# Minibinder substitutions against a Xanthomonadales HIT domain-containing protein

A helix-borne phenylalanine marked the binding site on the target, a HIT domain-containing protein from a Xanthomonadales bacterium. Structures and binding effects alike were computational calls, drawn from how a model judged each interface, and none was measured.

Target sequence: MTTITINPKLKADTFELGQLNGQTLLLMKNSLVPWFIVLPNTHETELFKLDKSERAKLDKNIDLLSGFLVNHFKTEKLNIATIGNIVSQMHVHIIGRCVDDPFWPGVVWGQAKKTEYKKEEVERMIQLLSHEFTNHFCKALL

Starting 63-residue binder: GNRLRLILRGRTLTVFDEDDNELEISRPSIYYDPDLDPNTAIVTFRLTEDGETVPRIMEVELQ

Modelled complex:
């Protein structure tokens, strides 16, 4: 059984929302766009080395979060990526984009502009995830 | 953005600032589960203020 620790920079930059199908779900601390990060349960740093079982969970979670973003945030375009140049721990971004978001048509990385979530907004995000994914999402323990 | 006031009538969401000025919103989504909370819904929308459009997620009392 693999146990992971969230990289300090990811931990600093995100709210830990919980687990989706056993993978860590994070929300970036920038409310300008709904920006999830999924951490597979692995010490591998590259997707092609991820074991088949864990990769299947990751693929399912990307689909679930993409649908969540389209349904609840009316996302027009998904940005899905893994970069890794600063944080080598495997982490996949799933970002809801709209033509009127402040970064359009650019990418969200490397931008100084941000706004903060209110605490209540993060709580409502967790509530909505819990309802949407009842048997798949477990909220973070405080 | 300070405190917002939300009114949900049927499927129409209207959002006001503290001075009761109606704010520009788009793409509202309403999640209501009466088994969970019969008196409130979770709403998401995009709020435009000062030329900047950002998503919001809030709770609203049902009328």
């Amino acid at each position: 059984m693999t146990t992971i620790t969230i990289n300090p920079k990811l931990k600093a930059d995100t709210f830990e929302l919980g687990q989706l199908n056993g993978q860590t779900l994070l929300l970036m601390k920038n409310s300008l766009v709904p920006w999830f990060i999924v951490l597979p349960n692995t010490h591998e740093t590259e997707l092609f080395k991820l074991d088949k079982s864990e990769r299947a969970k990751l693929d399912k979670n990307i689909d679930l979060l993409s649908g969540f973003l389209v349904n609840h945030f009316k996302t027009e375009k998904l940005n899905i990526a893994t970069i890794g140049n600063i944080v080598s721990q495997m982490h996949v971004h799933i970002i809801g984009r709209c033509v009127d978001d402040p970064f359009w048509p650019g990418v969200v990385w490397g931008q100084a502009k941000k706004t903060e979530y209110k605490k209540e907004e993060v709580e409502r995000m967790i509530q909505l995830l819990s309802h949407e994914f009842t048997n798949h999402f477990c909220k973070a323990l405080l | 953005g300070n405190r917002l006031r939300l009114i949900l009538r049927g499927r129409t969401l209207t959002v006001f600032d503290e001075d009761d000025n109606e704010l520009e919103i788009s793409r509202p989504s309403i999640y209501y589960d009466p088994d969970l909370d019969p008196n409130t819904a979770i709403v998401t929308f995009r709020l435009t203020e000062d030329g900047e459009t950002v998503p919001r997620i809030m709770e609203v009392e049902l009328q």

The binder's Thr44 and Pro55 lay against that residue, target Phe73, and its Arg27 and Arg46 paired with target Glu76 and Asp100, respectively. Each mutant was compared with the baseline, the best design up to that point.

## E52V

E52V was predicted to strengthen binding and entered the baseline. On the binder's fifth strand, Glu52 had formed a salt bridge with target Lys113, whereas valine only grazed target Leu32 and Pro102. The gain may have been indirect, since binder Ile57 now packed against target Phe73 and Met125.

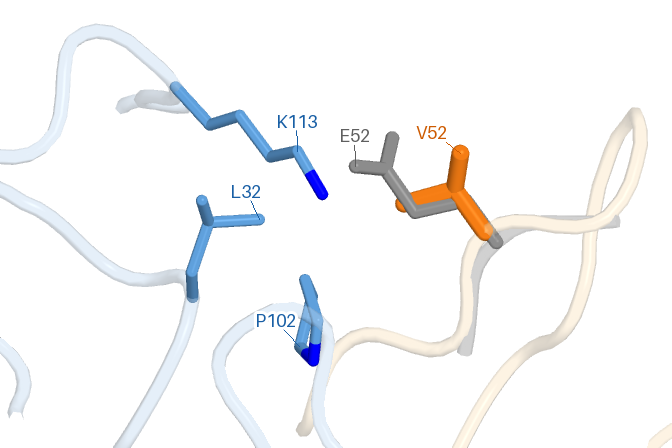
E52V beside target Leu32, Pro102 and Lys113, with the old side chain gray, the new one orange and target residues blue. The close-ups each come from a single predicted structure, whose polar contacts are dashed; only those that persist from model to model count as bonds in the text.

## R3E

R3E was disfavored by the calculation and dropped. Neither side chain at this binder loop position steadily touched the target. Binder Ile57 traded target Phe73 for Leu128, and binder Glu59 paired with target Arg124, but these shifts offered no clear explanation.

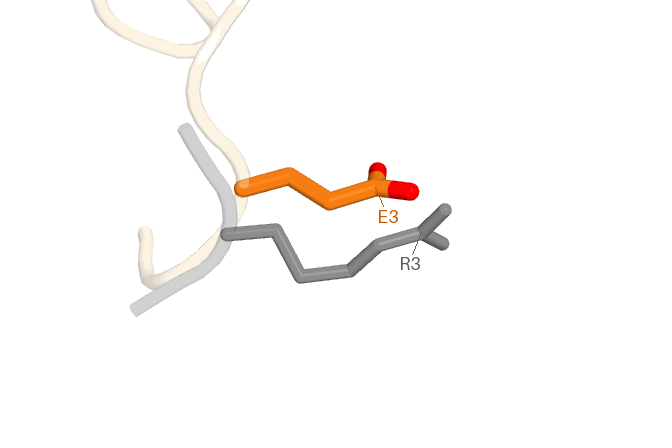
R3E, with no target residue close enough to draw.

## M58F

M58F left predicted binding about the same and was not kept. The fifth-strand methionine had brushed target Arg124, while phenylalanine lay against target Lys118, Glu120 and Glu121. These charged neighbors probably offered an aromatic ring little useful burial.

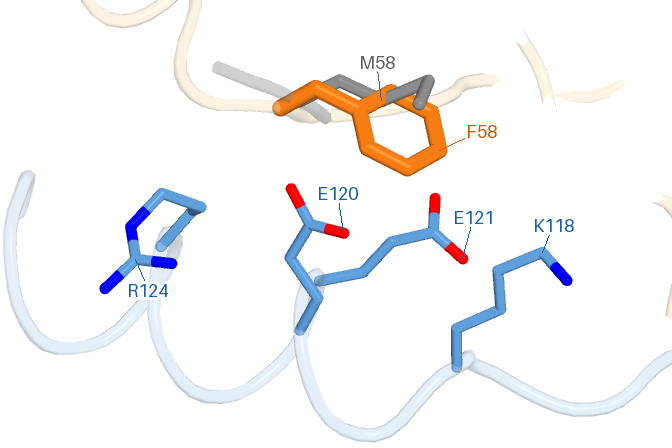
M58F with target Lys118, Glu120, Glu121 and Arg124.

## P55L

With P55L, the modelled interface neither improved nor deteriorated, so the baseline stood. Fifth-strand Pro55 had contacted target Leu32, Val33 and Phe73. Leucine exchanged Leu32 for Ser31 and Pro34 and formed a backbone hydrogen bond with target Ser31. Losses elsewhere, including binder Arg46's salt bridge to target Asp100, may have offset this.

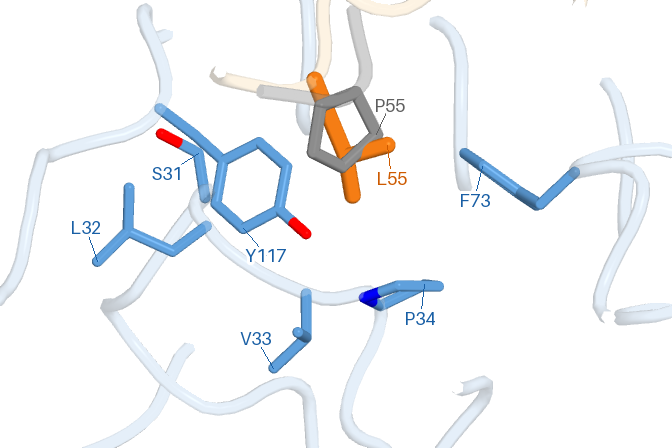
P55L among target Ser31, Leu32, Val33, Pro34 and Phe73.

## P28V+Y31F+P55I

P28V+Y31F+P55I was expected to enhance affinity and became the baseline. Binder loop residue 28 still only skimmed target Lys74. On the third strand, Phe31 kept tyrosine's packing against target Leu128 and His131 but lost its hydrogen bond to the histidine.

Binder Ile55 bonded backbone to backbone with target Ser31 and nestled against Val33, Pro34, Phe73 and Tyr117. Isoleucine suits both strands and nonpolar patches, although no substitution could be credited individually.

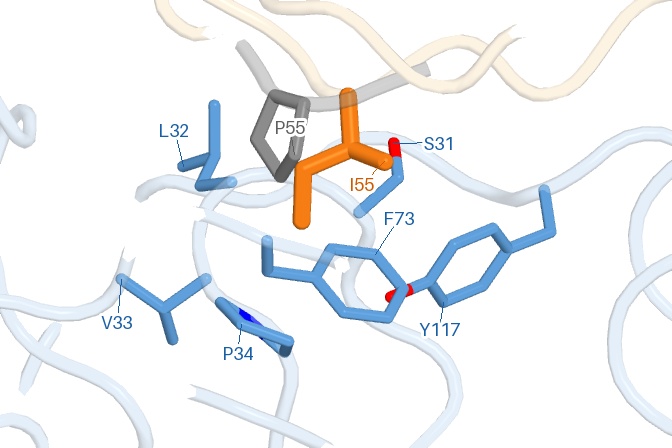
P55I among target Ser31, Val33, Pro34, Phe73 and Tyr117.

## F31I+I55T+I57V

The modelled interface deteriorated sharply with F31I+I55T+I57V, which was discarded. Binder Ile31 no longer reached target His131. Binder Thr55 hydrogen-bonded to target Ser31 but packed only against Phe73, and binder Val57 lost target Met125. All three side chains had shrunk, suggesting a cumulative loss of nonpolar packing.

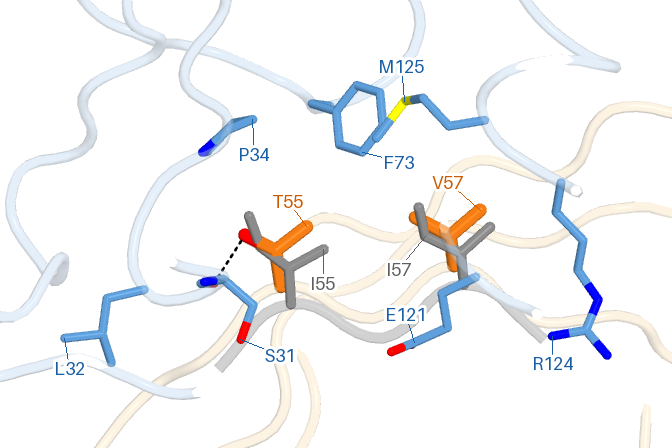
I55T+I57V with target Ser31, Pro34, Phe73 and Met125.

## R3E+T53S

R3E+T53S was predicted to bind more tightly, and both substitutions were carried forward. Binder residue 3 remained out of steady contact, and fifth-strand Ser53 added only a glancing touch of target Asp100 to threonine's light contacts with Leu32 and Pro102. Binder Ser26 gained a hydrogen bond to target Asp100, and binder Arg46 reached target Asp101.

R3E's earlier result hinted that the serine mattered, but that came from a different baseline, and T53S was never tried alone.

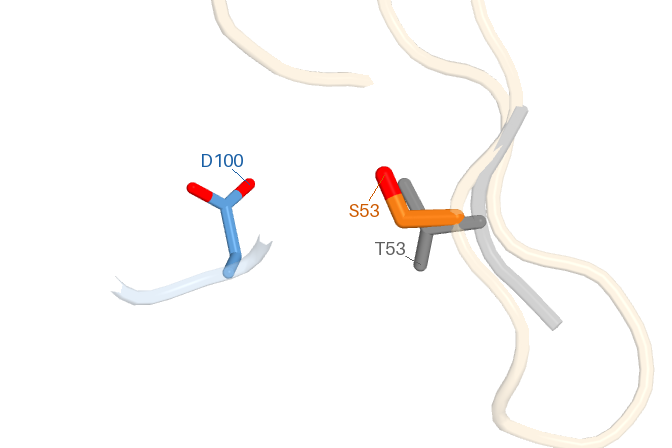
T53S near target Asp100.

## R27D+E59Q

R27D+E59Q was predicted to weaken binding and was set aside. Binder loop residue Arg27 had formed salt bridges with target Glu76 and Asp100. Aspartate lost them and placed a like charge near Asp100, a probable source of repulsion. Binder Gln59 also gave up glutamate's salt bridge to target Arg124.

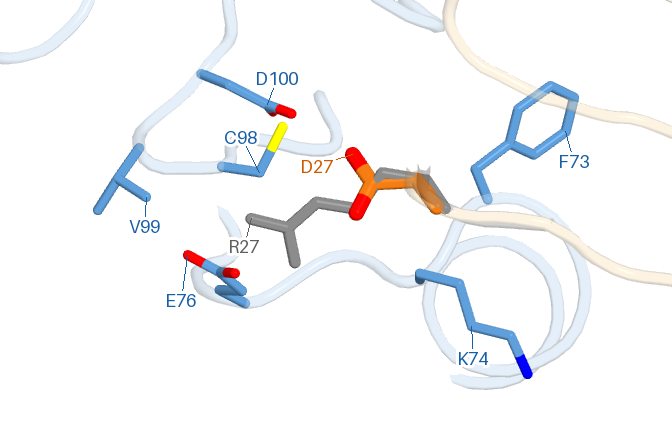
R27D with target Lys74, Glu76, Cys98 and Asp100.

## E59Q

E59Q alone made no appreciable difference to expected affinity and was not adopted. The fifth-strand glutamine barely reached target Arg124, so the salt bridge seemed dispensable. This pointed to R27D as the cause of the preceding decline.

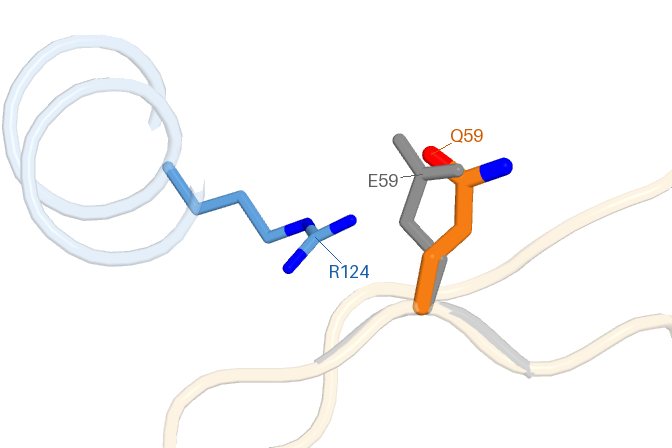
E59Q beside target Arg124.

## S53Y

S53Y was strongly disfavored by the calculation and rejected. Binder Ser53 had sat lightly against target Leu32, Asp100 and Pro102, but the tyrosine mutant could not be placed reliably. A space that accepted serine and threonine may have been too tight for a ring.

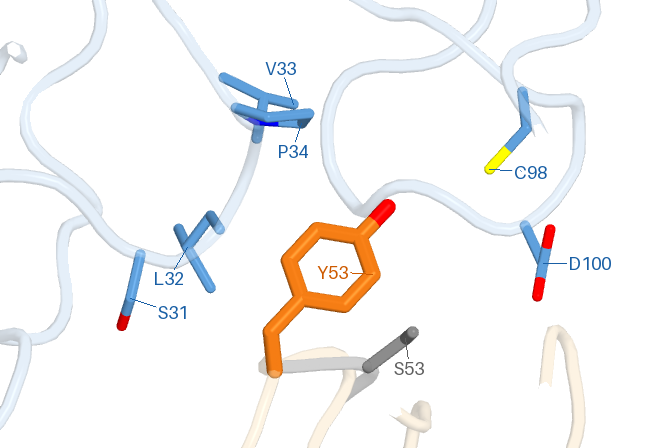
S53Y laid onto the earlier design's pose, near target Leu32, Val33, Cys98 and Asp100.

## R27G+T44S+I57L

R27G+T44S+I57L was expected to reduce affinity, leaving the baseline unchanged. Binder Gly27 could make none of arginine's salt bridges. Fourth-strand Ser44 stayed against target Phe73 and added a hydrogen bond to the His72 backbone. Binder Leu57 kept its backbone bonds but swapped target Phe73 for Leu128. Losing the arginine was a plausible cause, though not an isolated one.

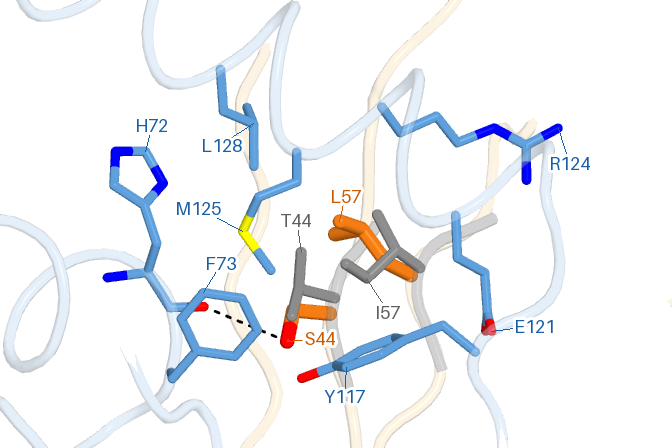
I57L+T44S with target His72, Phe73, Met125 and Leu128.

## R27S+E59Y

R27S+E59Y was predicted to bind more weakly and was passed over. Binder Ser27 retained only the contact with target Lys74. Binder Tyr59 lay along target Arg124 and hydrogen-bonded to Gln127 in place of the salt bridge. Since that bridge had seemed dispensable, the missing Arg27 was again the likelier cause.

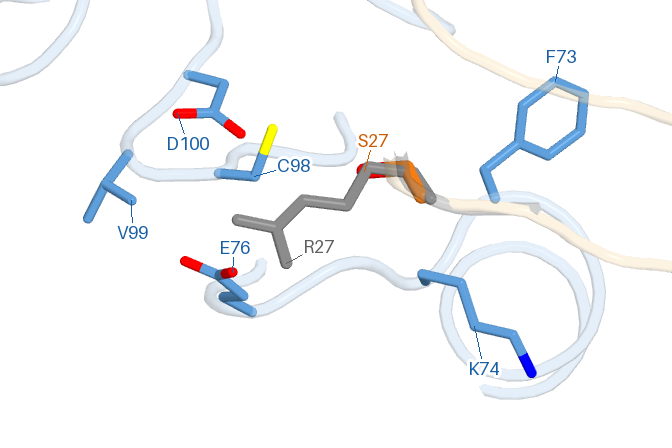
R27S with target Lys74, Glu76, Cys98 and Asp100.

## V52S

Predicted binding held steady with V52S, and valine stayed. The binder's serine replaced faint contacts with target Leu32 and Pro102 by a hydrogen bond to Lys113. This position apparently tolerated small uncharged residues, polar or not.

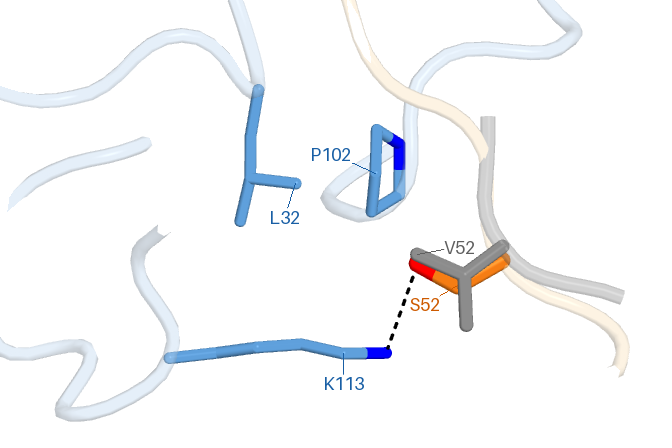
V52S near target Leu32, Pro102 and Lys113.

## T44I+I55T

T44I+I55T was predicted to weaken binding greatly and was abandoned. Binder Ile44 added packing against target His72, but binder Thr55 lost the backbone bond to target Ser31 and the contacts with Val33 and Pro34. Binder Ser26 and Arg46 also lost hydrogen bonds. Both mutants containing Thr55 had fared very poorly, suggesting that it underfilled this patch, although it was never tested alone.

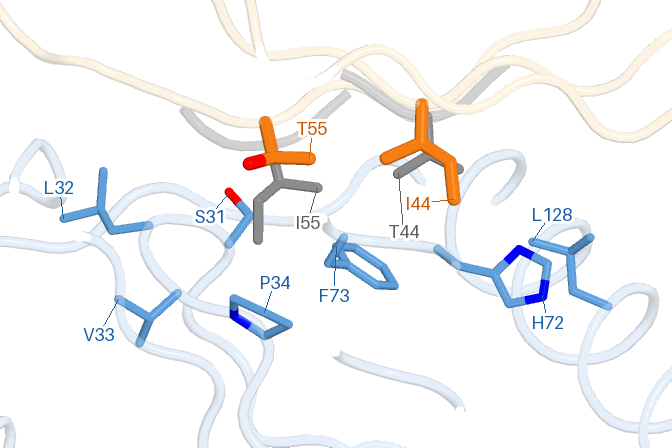
I55T+T44I with target Ser31, Val33, Pro34, His72 and Phe73.

## F31Y+R46L

The modelled interface deteriorated with F31Y+R46L, and neither substitution was retained. Binder Tyr31 packed against the same target residues as phenylalanine. Fourth-strand Arg46 had hydrogen-bonded to the target's Leu32 backbone and lain against Cys98 and Asp101, whereas leucine only brushed Asp100. The shorter, nonpolar side chain probably suited this acidic loop poorly.

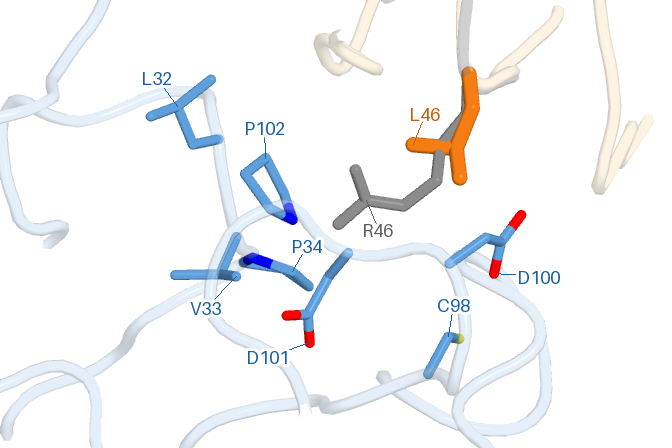
R46L with target Leu32, Cys98, Asp100 and Asp101.

## R46E+I57P

R46E+I57P was expected to reduce affinity severely and was not pursued. No reliable binding arrangement emerged, so any explanation was inferred from the baseline. Binder Glu46 would have faced target Asp100 and Asp101 with a like charge. Proline, lacking an amide hydrogen, could have disrupted the fifth strand and Ile57's backbone bonding to target Glu121 and Arg124.

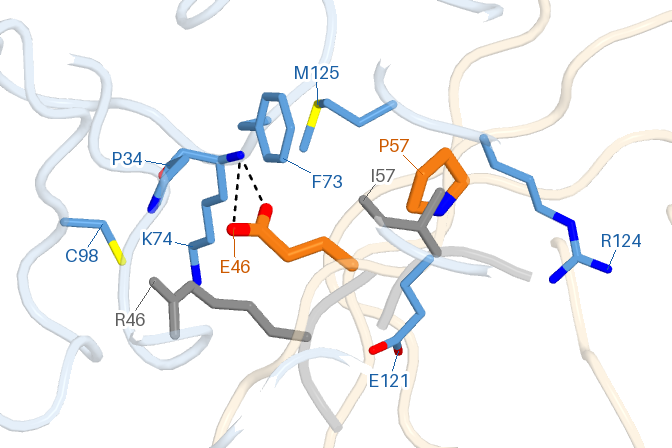
I57P+R46E with target Phe73, Cys98, Glu121, Arg124 and Met125.

## The resulting design

The best design carried R3E+P28V+Y31F+E52V+T53S+P55I. It had a confidently modelled interface and was predicted to bind far more tightly than the starting binder.

Final sequence: GNELRLILRGRTLTVFDEDDNELEISRVSIFYDPDLDPNTAIVTFRLTEDGVSVIRIMEVELQ

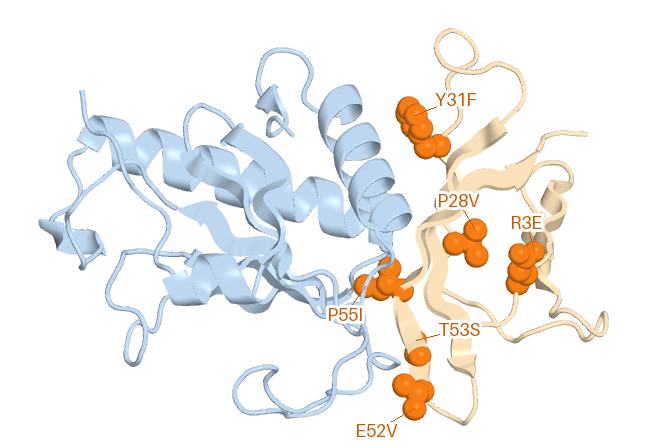
The whole final complex, with the target pale blue, the binder pale orange and side chains differing from the start as orange spheres.

## What the predictions favored for this target

The predictions favored nonpolar packing around target Phe73, supplied by isoleucines at binder positions 55 and 57 that also made backbone hydrogen bonds. An aromatic ring at binder position 31 covered target Leu128 and His131. Arginines at binder positions 27 and 46 suited the acidic surface of target Glu76, Asp100 and Asp101. Much of this evidence came from combined substitutions.

Small uncharged residues were preferred at binder positions 52 and 53, while extra contacts from position 58 and the salt bridge from 59 added little. The calculations argued against tyrosine at binder position 53 and against designs that replaced either arginine, put threonine at 55 or put proline at 57.